The target was a putative gamma-glutamylcyclotransferase from the FCB group.

Target sequence: MNFFAYGSLIFEEVMYAVTGRRFEHCEAILVGYSRYQVRNASYPGLIQQINGRIEGVLYKDLDTLSWRQLDRFEGEYYARTAVHVMIDWEETTEAETYVFRETHRSLLSDEPWDSERFRMEHLDAFLGRYPGFERIDSDSTQ

Starting antibody Fv, numbered sequentially along each chain: VH: EVQLQQSGAELVKPGASVKLSCTASGFTFSSNFYHWVKQRPEQGLEWIGRINVFDDIIKYDPKFQGKATITADTSSNSAYLQLSSLTSEDTAVYYCSRYSLYIGLDYWGQGTLVTVSA VL: DIQMTQSPSSLSASLGGKVTITCKASQDIINYLAWYQHKPGKGPRLLIHYASNLQPGIPSRFSGSGSGRDYSFSISNLEPEDIATYYCLQYSKGLTFGGGTKLEIK

Structure prediction before any mutation:
């Protein structure tokens, strides 16, 4: 199953730190969702929103172990959800992504999450907290 | 830095073929889509076709079907445009460009002039 | 096939002035429209994507707007380096360039 990343996992370095593997990937767009910064955090949550549009990355054909590592990395605030994403003006494909649970909506701010700000200001510090994929647990979901 | 470096100018005779190259650096070649664009002297930009290196799908504008052949080689991080059966109508600058689903054609090569002269 | 009609085809303006270029699509392109600057001997330079999003490093005197089928591009406080040909591109379904606008500074 393919994985649609919209937050820290957009960056291949983060994906590798979490899963210990590299995947073929391409740009993708998810429609019907919006992405907001989690309060007092550098990472986002995804919620359904009419007319929303999210630019992210599609990772191809994740194995079962990688999915377990992602589930552990994302933790209890997110639910793995089936979606369809656009990869070209003529192509959509099936994927799963992590949608912020409604029961935790109050943890999301009104501030849209900015992937370039994350790359510039937070990526190196984020990677410094992950010495390798084998140290991922529920507390490391950002 | 992101760069698309194109091969040098070509002077060729009618009826010949030419193969143009576009070499990528500063990003992952195999995760991207590459487009070719033609500009005749004193005319606008004209889309030729594209290769989606991620899934190896190639598409052409119908008027370039049979004229243009687009390929890619991941070992050299290069996309190619071959033009066959050249005529004076093929005299143009040919650009390669990277396609972003979010942005459109975001980075361009410097262009390659092809001159078809008897 | 989506047709793009760009107007005007040529334009002459004074330094420090403002110009506006328009592109009209034959159908709704839902803001998948880019604007390019093209100077002789160089590849086109992307200025604006998704109708209004200014590319990094591009001065704020460049702007874009519009929705649906109707899009506009403006340059304020014209400078000599703005002499170029400008193109729109729709990338909603296939790729279609506008016909171009040659800008001269008088």
């Amino acid at each position: 199953m393919n994985f649609f990343a919209y937050g820290s996992l957009i960056f291949e370095e983060v994906m590798y730190a979490v899963t210990g593997r590299r995947f073929e990937h391409c740009e993708a767009i998810l429609v019907g969702y919006s992405r907001y910064q989690v309060r007092n955090a550098s990472y986002p949550g995804l919620i359904q929103q009419i007319n929303g549009r999210i630019e992210g990355v599609l990772y191809k054909d994740l194995d079962t172990l990688s999915w377990r590592q992602l589930d552990r990395f994302e933790g209890e605030y997110y639910a793995r959800t089936a979606v369809h994403v656009m990869i070209d003006w003529e192509e959509t494909t099936e994927a799963e992504t992590y949608v912020f649970r409604e029961t935790h909506r109050s943890l999301l701010s009104d501030e849209p999450w900015d992937s370039e700000r994350f790359r510039m200001e937070h990526l190196d510090a984020f990677l410094g907290r992950y010495p390798g994929f084998e140290r991922i647990d529920s507390d490391s979901t950002q | 830095e992101v760069q698309l470096q194109q091969s040098g100018a070509e002077l060729v005779k009618p009826g010949a073929s030419v193969k143009l190259s576009c070499t990528a650096s500063g990003f992952t070649f195999s995760s991207n889509f590459y487009h070719w664009v033609k500009q005749r002297p004193e005319q606008g930009l004209e889309w030729i076709g594209r290769i989606n290196v991620f899934d190896d799908i190639i598409k052409y504008d119908p008027k370039f079907q049979g004229k243009a052949t687009i390929t890619a080689d991941t070992s050299s991080n290069s996309a190619y445009l071959q033009l066959s059966s050249l005529t004076s109508e093929d005299t143009a600058v040919y650009y390669c460009s990277r396609y972003s689903l979010y942005i459109g054609l975001d980075y361009w090569g410097q262009g390659t002039l092809v001159t078809v002269s008897a | 096939d989506i047709q793009m009609t760009q107007s005007p085809s040529s334009l002459s303006a004074s330094l420090g002035g403002k110009v506006t270029i328009t592109c009209k699509a034959s159908q709704d392109i839902i803001n998948y429209l880019a604007w390019y600057q093209h100077k002789p001997g160089k590849g086109p330079r992307l200025l604006i994507h998704y109708a209004s999003n200014l590319q990094p490093g591009i001065p704020s005197r460049f702007s874009g707007s519009g929705s649906g089928r109707d899009y506009s591009f403006s340059i304020s406080n014209l400078e000599p380096e703005d002499i170029a040909t400008y193109y729109c591109l729709q990338y909603s379904k296939g790729l279609t360039f506008g016909g171009g606008t040659k800008l001269e500074i008088k």

Nothing here was measured: every structure and every effect on binding is a computed prediction.

## Variant 1: VH 101

The first mutation was VH leucine 101 to isoleucine, in CDR-H3. The leucine lay against target Glu27, Ala28, Ile29, Ile87 and Asp88, and its backbone hydrogen-bonded to Glu27.

This variant was predicted to bind better and became the parent sequence. Isoleucine kept the hydrogen bond and exchanged target Ala28 for Met86. Its branching may have suited this partly hydrophobic patch of strands more closely.

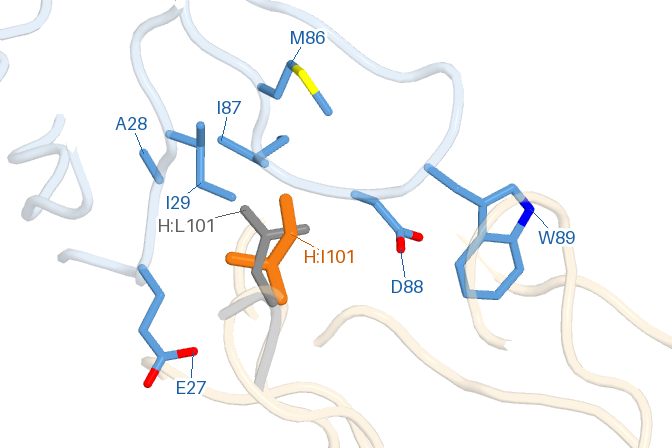
VH leucine 101 (gray) to isoleucine (orange), with target residues including Glu27, Ile29 and Met86 in blue. Here and below, any dashes link polar atoms that lie close in one sampled model; the text counts only contacts that most of the models share.

## Variant 2: VH 33

In CDR-H1, VH phenylalanine 33 was mutated to glutamate. Its ring had rested on target Ile87 and Asp88.

Predicted binding was far worse, so the parent sequence stayed. The complex could not be modelled with confidence, but replacing a nonpolar ring with a negative charge beside target Asp88 probably cost packing and added repulsion.

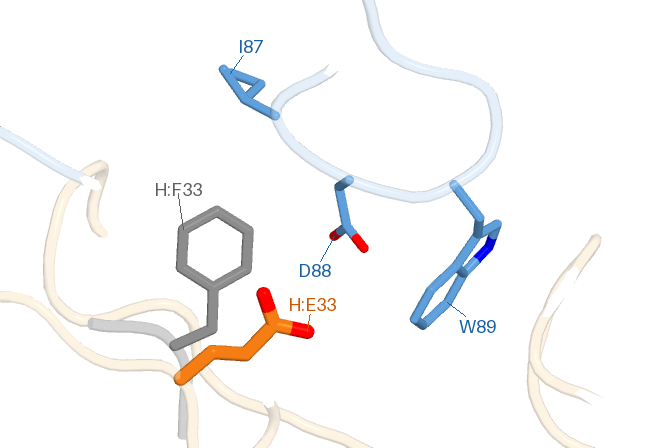
VH phenylalanine 33 to glutamate, beside target Ile87, Asp88 and Trp89.

## Variant 3: VH 54 and 102

VH phenylalanine 54 to alanine was paired with VH tyrosine 102 to phenylalanine. In CDR-H2, Phe54 covered target Glu24, His25, Cys26, Leu58 and Lys60. VH Tyr102 touched target Glu27, Ile29 and Glu55 and hydrogen-bonded to the Gly56 backbone.

The pair was predicted to bind better, and both mutations were carried forward. VH Ala54 made no lasting contact, while VH Phe102 kept the tyrosine's neighbours and lay against target Gly56. VH Asp55 also no longer sat near the like-charged target Glu91. That relief may have helped, though neither mutation could be credited alone.

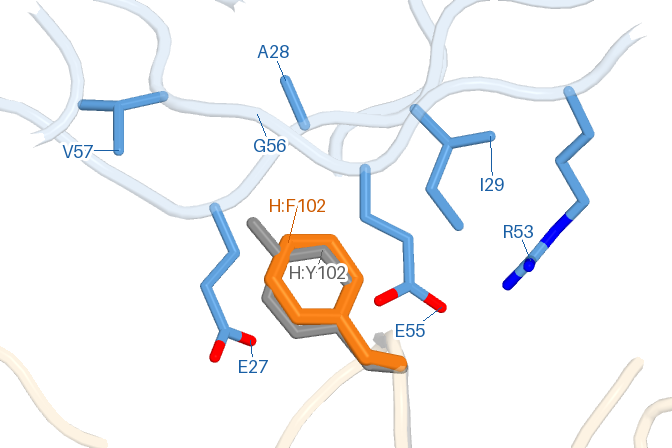
VH tyrosine 102 to phenylalanine, near target Glu27, Ile29, Glu55 and Gly56.

## Variant 4: VH 99, VL 32 and 91

This variant combined VH tyrosine 99 to phenylalanine, VL tyrosine 32 to tryptophan and VL tyrosine 91 to tryptophan. VH Tyr99 packed against and hydrogen-bonded to target Trp89, which VL Tyr91 only grazed. VL Tyr32 touched target Ile29 and Met86 and hydrogen-bonded to Arg53.

It was predicted to bind worse and was set aside. The new rings kept much the same packing, but both hydrogen bonds disappeared. Losing the one to target Arg53 was a plausible cost, although the mutations were not separated.

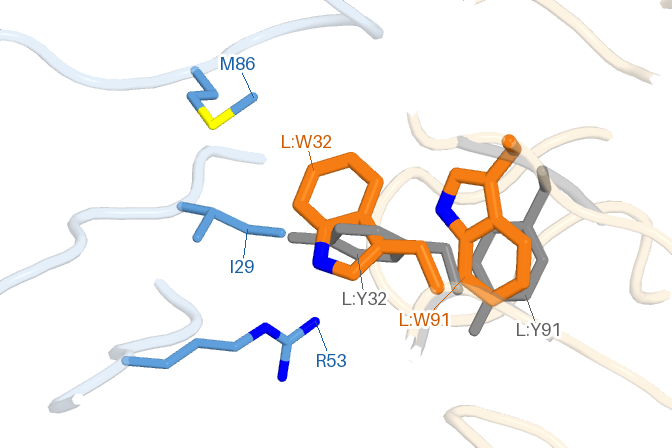
VL tyrosines 32 and 91 to tryptophan, with target Ile29, Arg53 and Met86.

## Variant 5: VH 54

VH alanine 54, which had no stable contact with the target, was mutated to tyrosine.

The change was predicted to make binding far worse and was not kept. Tyrosine reached target His25, Cys26 and Lys60, but VH Asp55 again approached target Glu91, and VH Arg50 and Tyr99 lost interactions with target Trp89. These shifts may have outweighed the added packing in this setting.

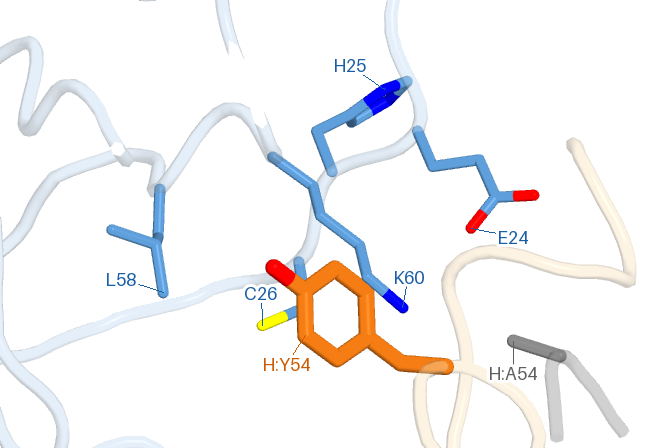
VH alanine 54 to tyrosine, near target His25, Cys26 and Lys60.

## Variant 6: VH 32 and 54, VL 91

VH alanine 54 to tyrosine was tried with VH asparagine 32 to tyrosine and VL tyrosine 91 to tryptophan. Neither VH residue had a steady target contact, and VL Tyr91 just brushed target Trp89.

Together they were predicted to bind better, giving a new parent sequence. VH Tyr32 rested on target Glu27, while VL Trp91 remained peripheral. VH Tyr54 packed against target His25, Cys26, Leu58 and Lys60 and formed a backbone hydrogen bond with Lys60. VH Asp55 now made a salt bridge with that lysine. Since tyrosine 54 alone had fared badly, its value apparently depended on the accompanying mutations.

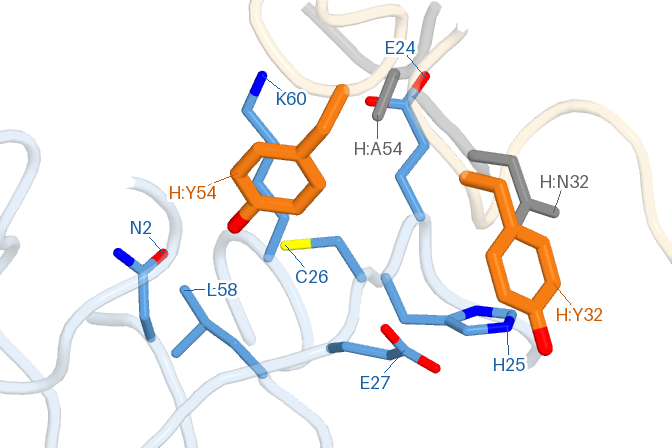
VH alanine 54 and asparagine 32 to tyrosine, near target His25, Glu27 and Lys60, with the old binder laid onto the new pose.

## Variant 7: VH 30 and 54

The mutations were VH serine 30 to tyrosine and VH tyrosine 54 to tryptophan. The serine skimmed target His25, and the tyrosine occupied the patch spanning His25, Cys26, Leu58 and Lys60.

Predicted binding was about the same, and the parent sequence was retained. VH Tyr30 reached target Glu24 and His25, and VH Trp54 added target Ile87. The salt bridge from VH Asp55 to target Lys60 was lost, perhaps cancelling the extra packing.

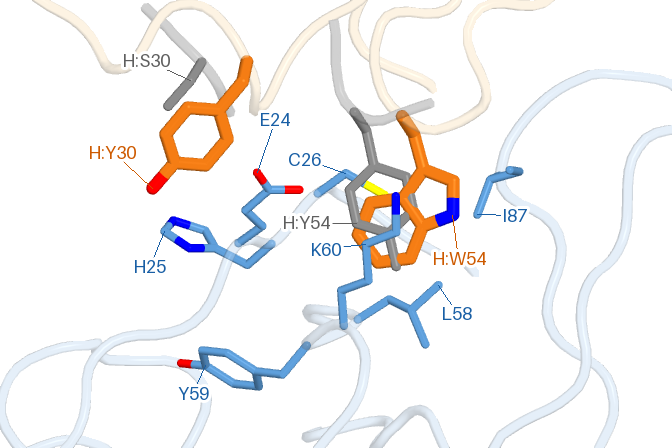
VH tyrosine 54 to tryptophan and serine 30 to tyrosine, near target Glu24, His25, Lys60 and Ile87.

## Variant 8: VH 102

VH phenylalanine 102 was mutated to aspartate. The ring had lain across target Glu27, Ile29, Glu55 and Gly56.

This variant was predicted to bind far worse and was dropped. Aspartate formed a salt bridge with target Arg53 but sat close to the negatively charged Glu27, and VH Ile101 lost its backbone hydrogen bond to that glutamate. The salt bridge apparently could not repay the repulsion and the missing ring.

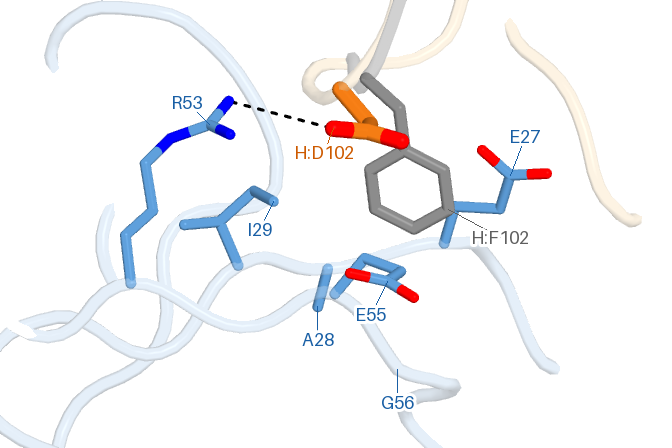
VH phenylalanine 102 to aspartate, among target Glu27, Ile29, Arg53 and Glu55.

## Variant 9: VH 31 and 59, VL 94

VH serine 31 to tryptophan was joined by VH lysine 59 to arginine and VL glycine 94 to glutamate. The serine hydrogen-bonded to target His25, the lysine paired with target Glu91, and the glycine hardly reached target Trp89.

The combination was predicted to bind far worse, leaving the parent sequence in place. VH Trp31 touched target His25, Glu27 and Val57 and hydrogen-bonded to Glu27. VH Arg59 and VL Glu94 both leaned on target Trp89. However, the salt bridges from VH 59 to target Glu91 and from VH Asp55 to target Lys60 vanished, which may have mattered more.

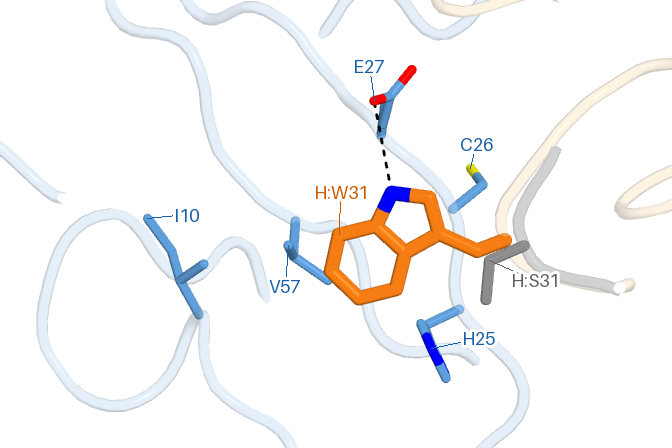
VH serine 31 to tryptophan, near target His25, Glu27 and Val57.

## Variant 10: VH 99

VH tyrosine 99 was mutated to isoleucine. In the current parent sequence, it packed against target Asp88 and hydrogen-bonded to it.

Binding was predicted to be far worse, and the mutation was discarded. Isoleucine only grazed target Glu27, suggesting that it was too short to reach the Asp88 and Trp89 region as a ring could.

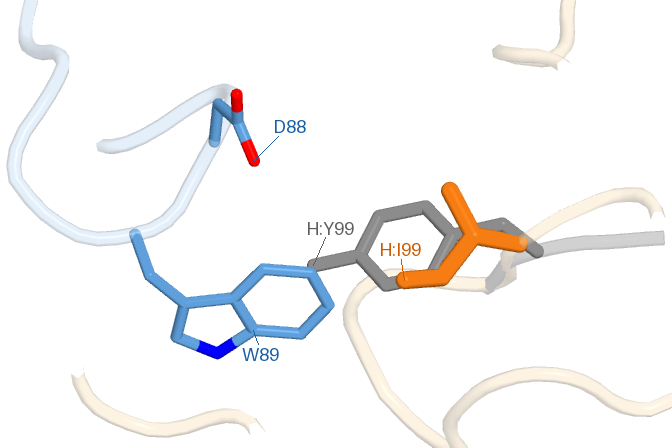
VH tyrosine 99 to isoleucine, with target Asp88 and Trp89.

## Variant 11: VH 99 and 103

VH tyrosine 99 to phenylalanine was combined with VH isoleucine 103 to lysine. The tyrosine engaged target Asp88, whereas the isoleucine had no consistent target contact.

This pair was predicted to bind better and became the parent sequence. VH Phe99 settled against target Trp89, and VL Tyr50 gained a hydrogen bond to target Arg53. VH Lys103 made no steady contact, though its charge may have complemented this acidic surface from a distance. The hydroxyl at VH 99 seemed dispensable here, but the gain could not be assigned to either mutation.

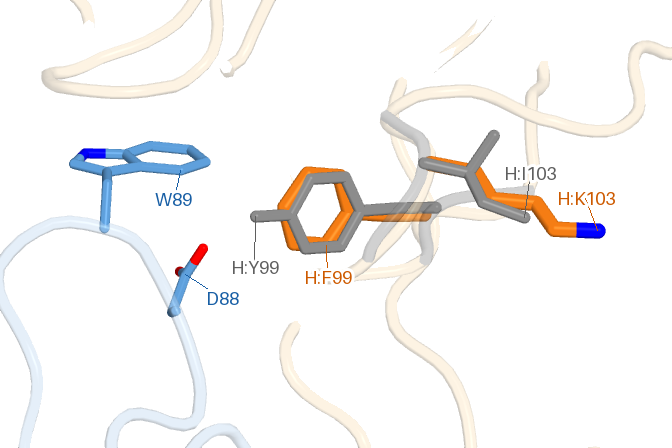
VH tyrosine 99 to phenylalanine and isoleucine 103 to lysine, with target Asp88 and Trp89.

## Variant 12: VH 52 and 102

Next came VH asparagine 52 to lysine and VH phenylalanine 102 to lysine. The asparagine lightly touched target Ile87 and Glu91, while the phenylalanine covered target Glu27, Ile29, Glu55 and Gly56.

The variant was predicted to bind worse and was not adopted. VH Lys52 paired with target Glu91, but VH Arg50 and Lys59 lost their bridges to it, so the new charge seemingly just displaced existing partners. VH Lys102 missed target Gly56, and VH Ile101 lost its backbone hydrogen bond.

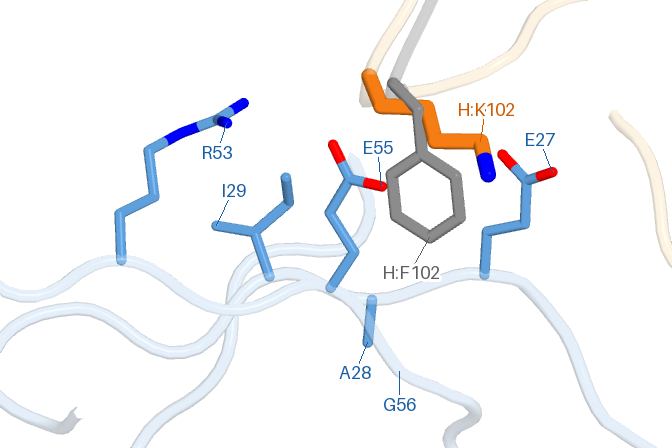
VH phenylalanine 102 to lysine, near target Glu27, Ile29 and Glu55.

## Variant 13: VH 54, VL 92

VH tyrosine 54 to tryptophan was paired with VL serine 92 to phenylalanine. The tyrosine contacted target His25, Cys26, Leu58, Lys60 and Ile87, and the serine sat at the fringe of target Trp89.

Predicted binding was essentially unchanged, so the parent sequence stood. VH Trp54 reproduced the tyrosine's contacts, and VL Phe92 merely brushed target Trp89 and Glu90. The larger side chains apparently found little more to grip.

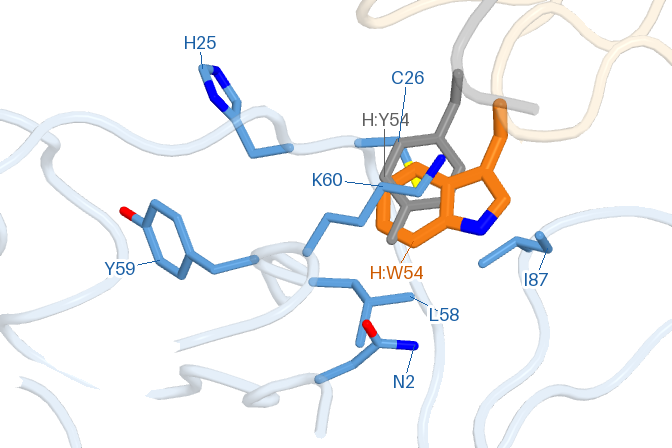
VH tyrosine 54 to tryptophan, near target His25, Cys26, Leu58, Lys60 and Ile87.

## Variant 14: VH 50 and 101

VH arginine 50 to asparagine accompanied VH isoleucine 101 to aspartate. The arginine formed salt bridges with target Asp88 and Glu91. The isoleucine nestled among target Glu27, Ile29, Met86, Ile87 and Asp88, with its backbone bonded to Glu27.

This variant was predicted to bind far worse and was rejected. No reliable binding arrangement emerged. Removing a positive partner for the target's acids and placing a negative charge among hydrophobic and acidic residues could each have been responsible.

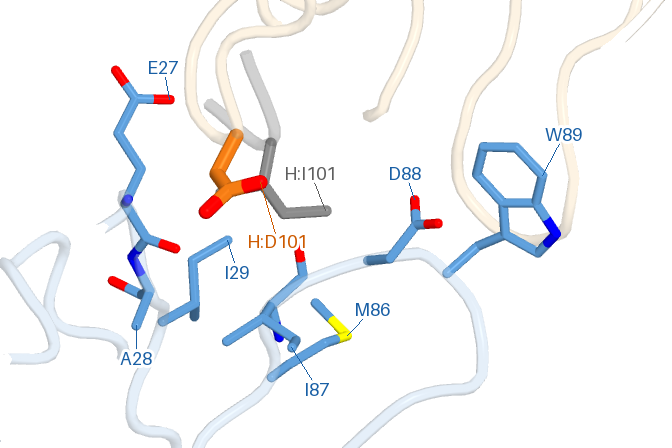
VH isoleucine 101 to aspartate, with the variant laid onto the earlier design's pose near target Glu27, Ile29, Ile87 and Asp88.

## Variant 15: VH 31, 59 and 99

The VH mutations were serine 31 to arginine, lysine 59 to arginine and phenylalanine 99 to leucine. The original residues respectively hydrogen-bonded to target His25, paired with target Glu91 and rested on target Trp89.

Predicted binding was worse, and none was kept. VH Arg31 bonded to target His25 and the Ile10 backbone, and VH Arg59 retained the bridge to target Glu91. VH Leu99, however, lost target Trp89, while VH Ile101 slipped off target Met86 and Asp88. As with isoleucine at VH 99, the missing ring was a likely contributor.

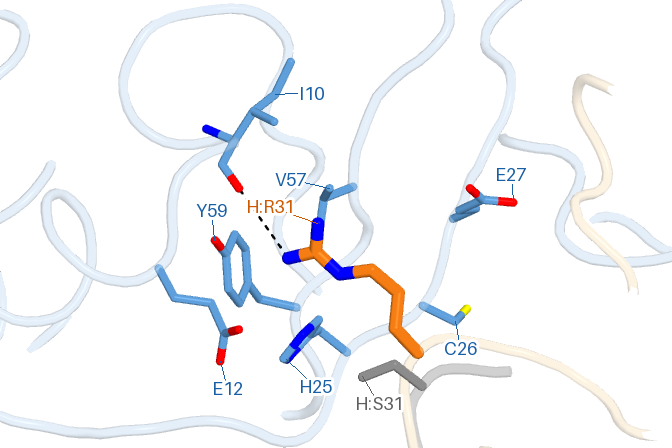
VH serine 31 to arginine, near target Ile10, His25, Cys26 and Val57.

## Variant 16: VH 100 and 102

VH serine 100 to threonine was tested with VH phenylalanine 102 to leucine. The serine hydrogen-bonded to target Glu27, and the ring spanned target Glu27, Ile29, Glu55 and Gly56.

These mutations were predicted to bind worse, so the parent sequence remained. VH Thr100 kept its hydrogen bond, but VH Leu102 exchanged target Gly56 for Ala28, and VH Ile101 lost its backbone bond to target Glu27. Hydrophobicity without a flat ring may have been insufficient at VH 102.

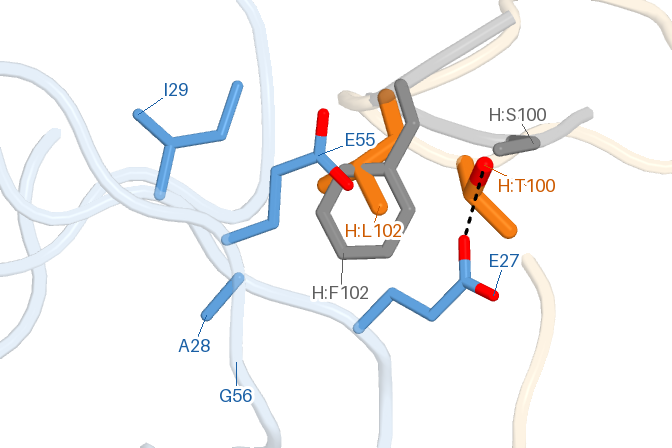
VH phenylalanine 102 to leucine and serine 100 to threonine, near target Glu27, Ile29 and Gly56.

## Variant 17: VH 102, VL 50

VH phenylalanine 102 to leucine was combined with VL tyrosine 50 to arginine. The phenylalanine lay over target Glu27, Ile29, Glu55 and Gly56, while the tyrosine packed against and hydrogen-bonded to target Arg53.

The variant was predicted to bind far worse and was not carried forward. VH Leu102 again missed target Gly56. VL Arg50 held no steady contact, plausibly because target Arg53 repelled it.

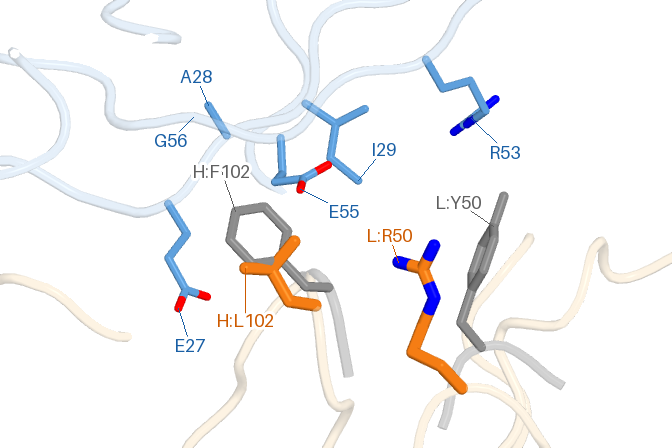
VH phenylalanine 102 to leucine and VL tyrosine 50 to arginine, with target Ile29, Arg53 and Gly56.

## The final design

Variant 11 was the best overall, with a confidently modelled interface, and was predicted to bind far better than the starting antibody. It differed from the start by VH Tyr32, Tyr54, Phe99, Ile101, Phe102 and Lys103, and VL Trp91.

Final sequence: VH: EVQLQQSGAELVKPGASVKLSCTASGFTFSSYFYHWVKQRPEQGLEWIGRINVYDDIIKYDPKFQGKATITADTSSNSAYLQLSSLTSEDTAVYYCSRFSIFKGLDYWGQGTLVTVSA VL: DIQMTQSPSSLSASLGGKVTITCKASQDIINYLAWYQHKPGKGPRLLIHYASNLQPGIPSRFSGSGSGRDYSFSISNLEPEDIATYYCLQWSKGLTFGGGTKLEIK

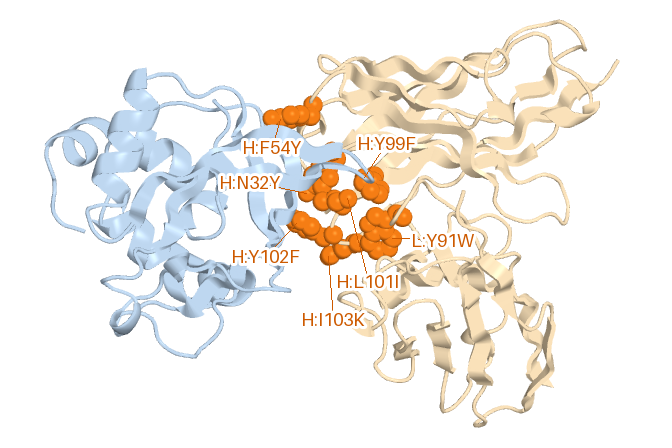
The whole final complex, with the target pale blue, the binder pale orange and side chains that differ from the start as orange spheres.

## What the predictions favored

CDR-H3 carried the core of the interface. The predictions favored isoleucine at VH 101 against target Ile29, Met86 and Ile87, phenylalanine at VH 102 reaching target Gly56, and an aromatic ring at VH 99 near target Asp88 and Trp89. VH Phe33 added packing on target Ile87 and Asp88.

Around this core, the preferred design had VH Arg50 and Lys59 facing the target's acidic Asp88 and Glu91, VH Ser31 bonding to target His25, and VL Tyr32 and Tyr50 bonding to target Arg53. VH 54 accepted tyrosine or tryptophan once VH Tyr32 and VL Trp91 were present.

The predictions argued against acidic residues at VH 33, 101 or 102, against losing the rings at VH 99 or 102, and against a positive charge facing target Arg53, though several of these were tested only in combination. Extra bulk at the rim brought no predicted gain when existing interactions were lost in exchange.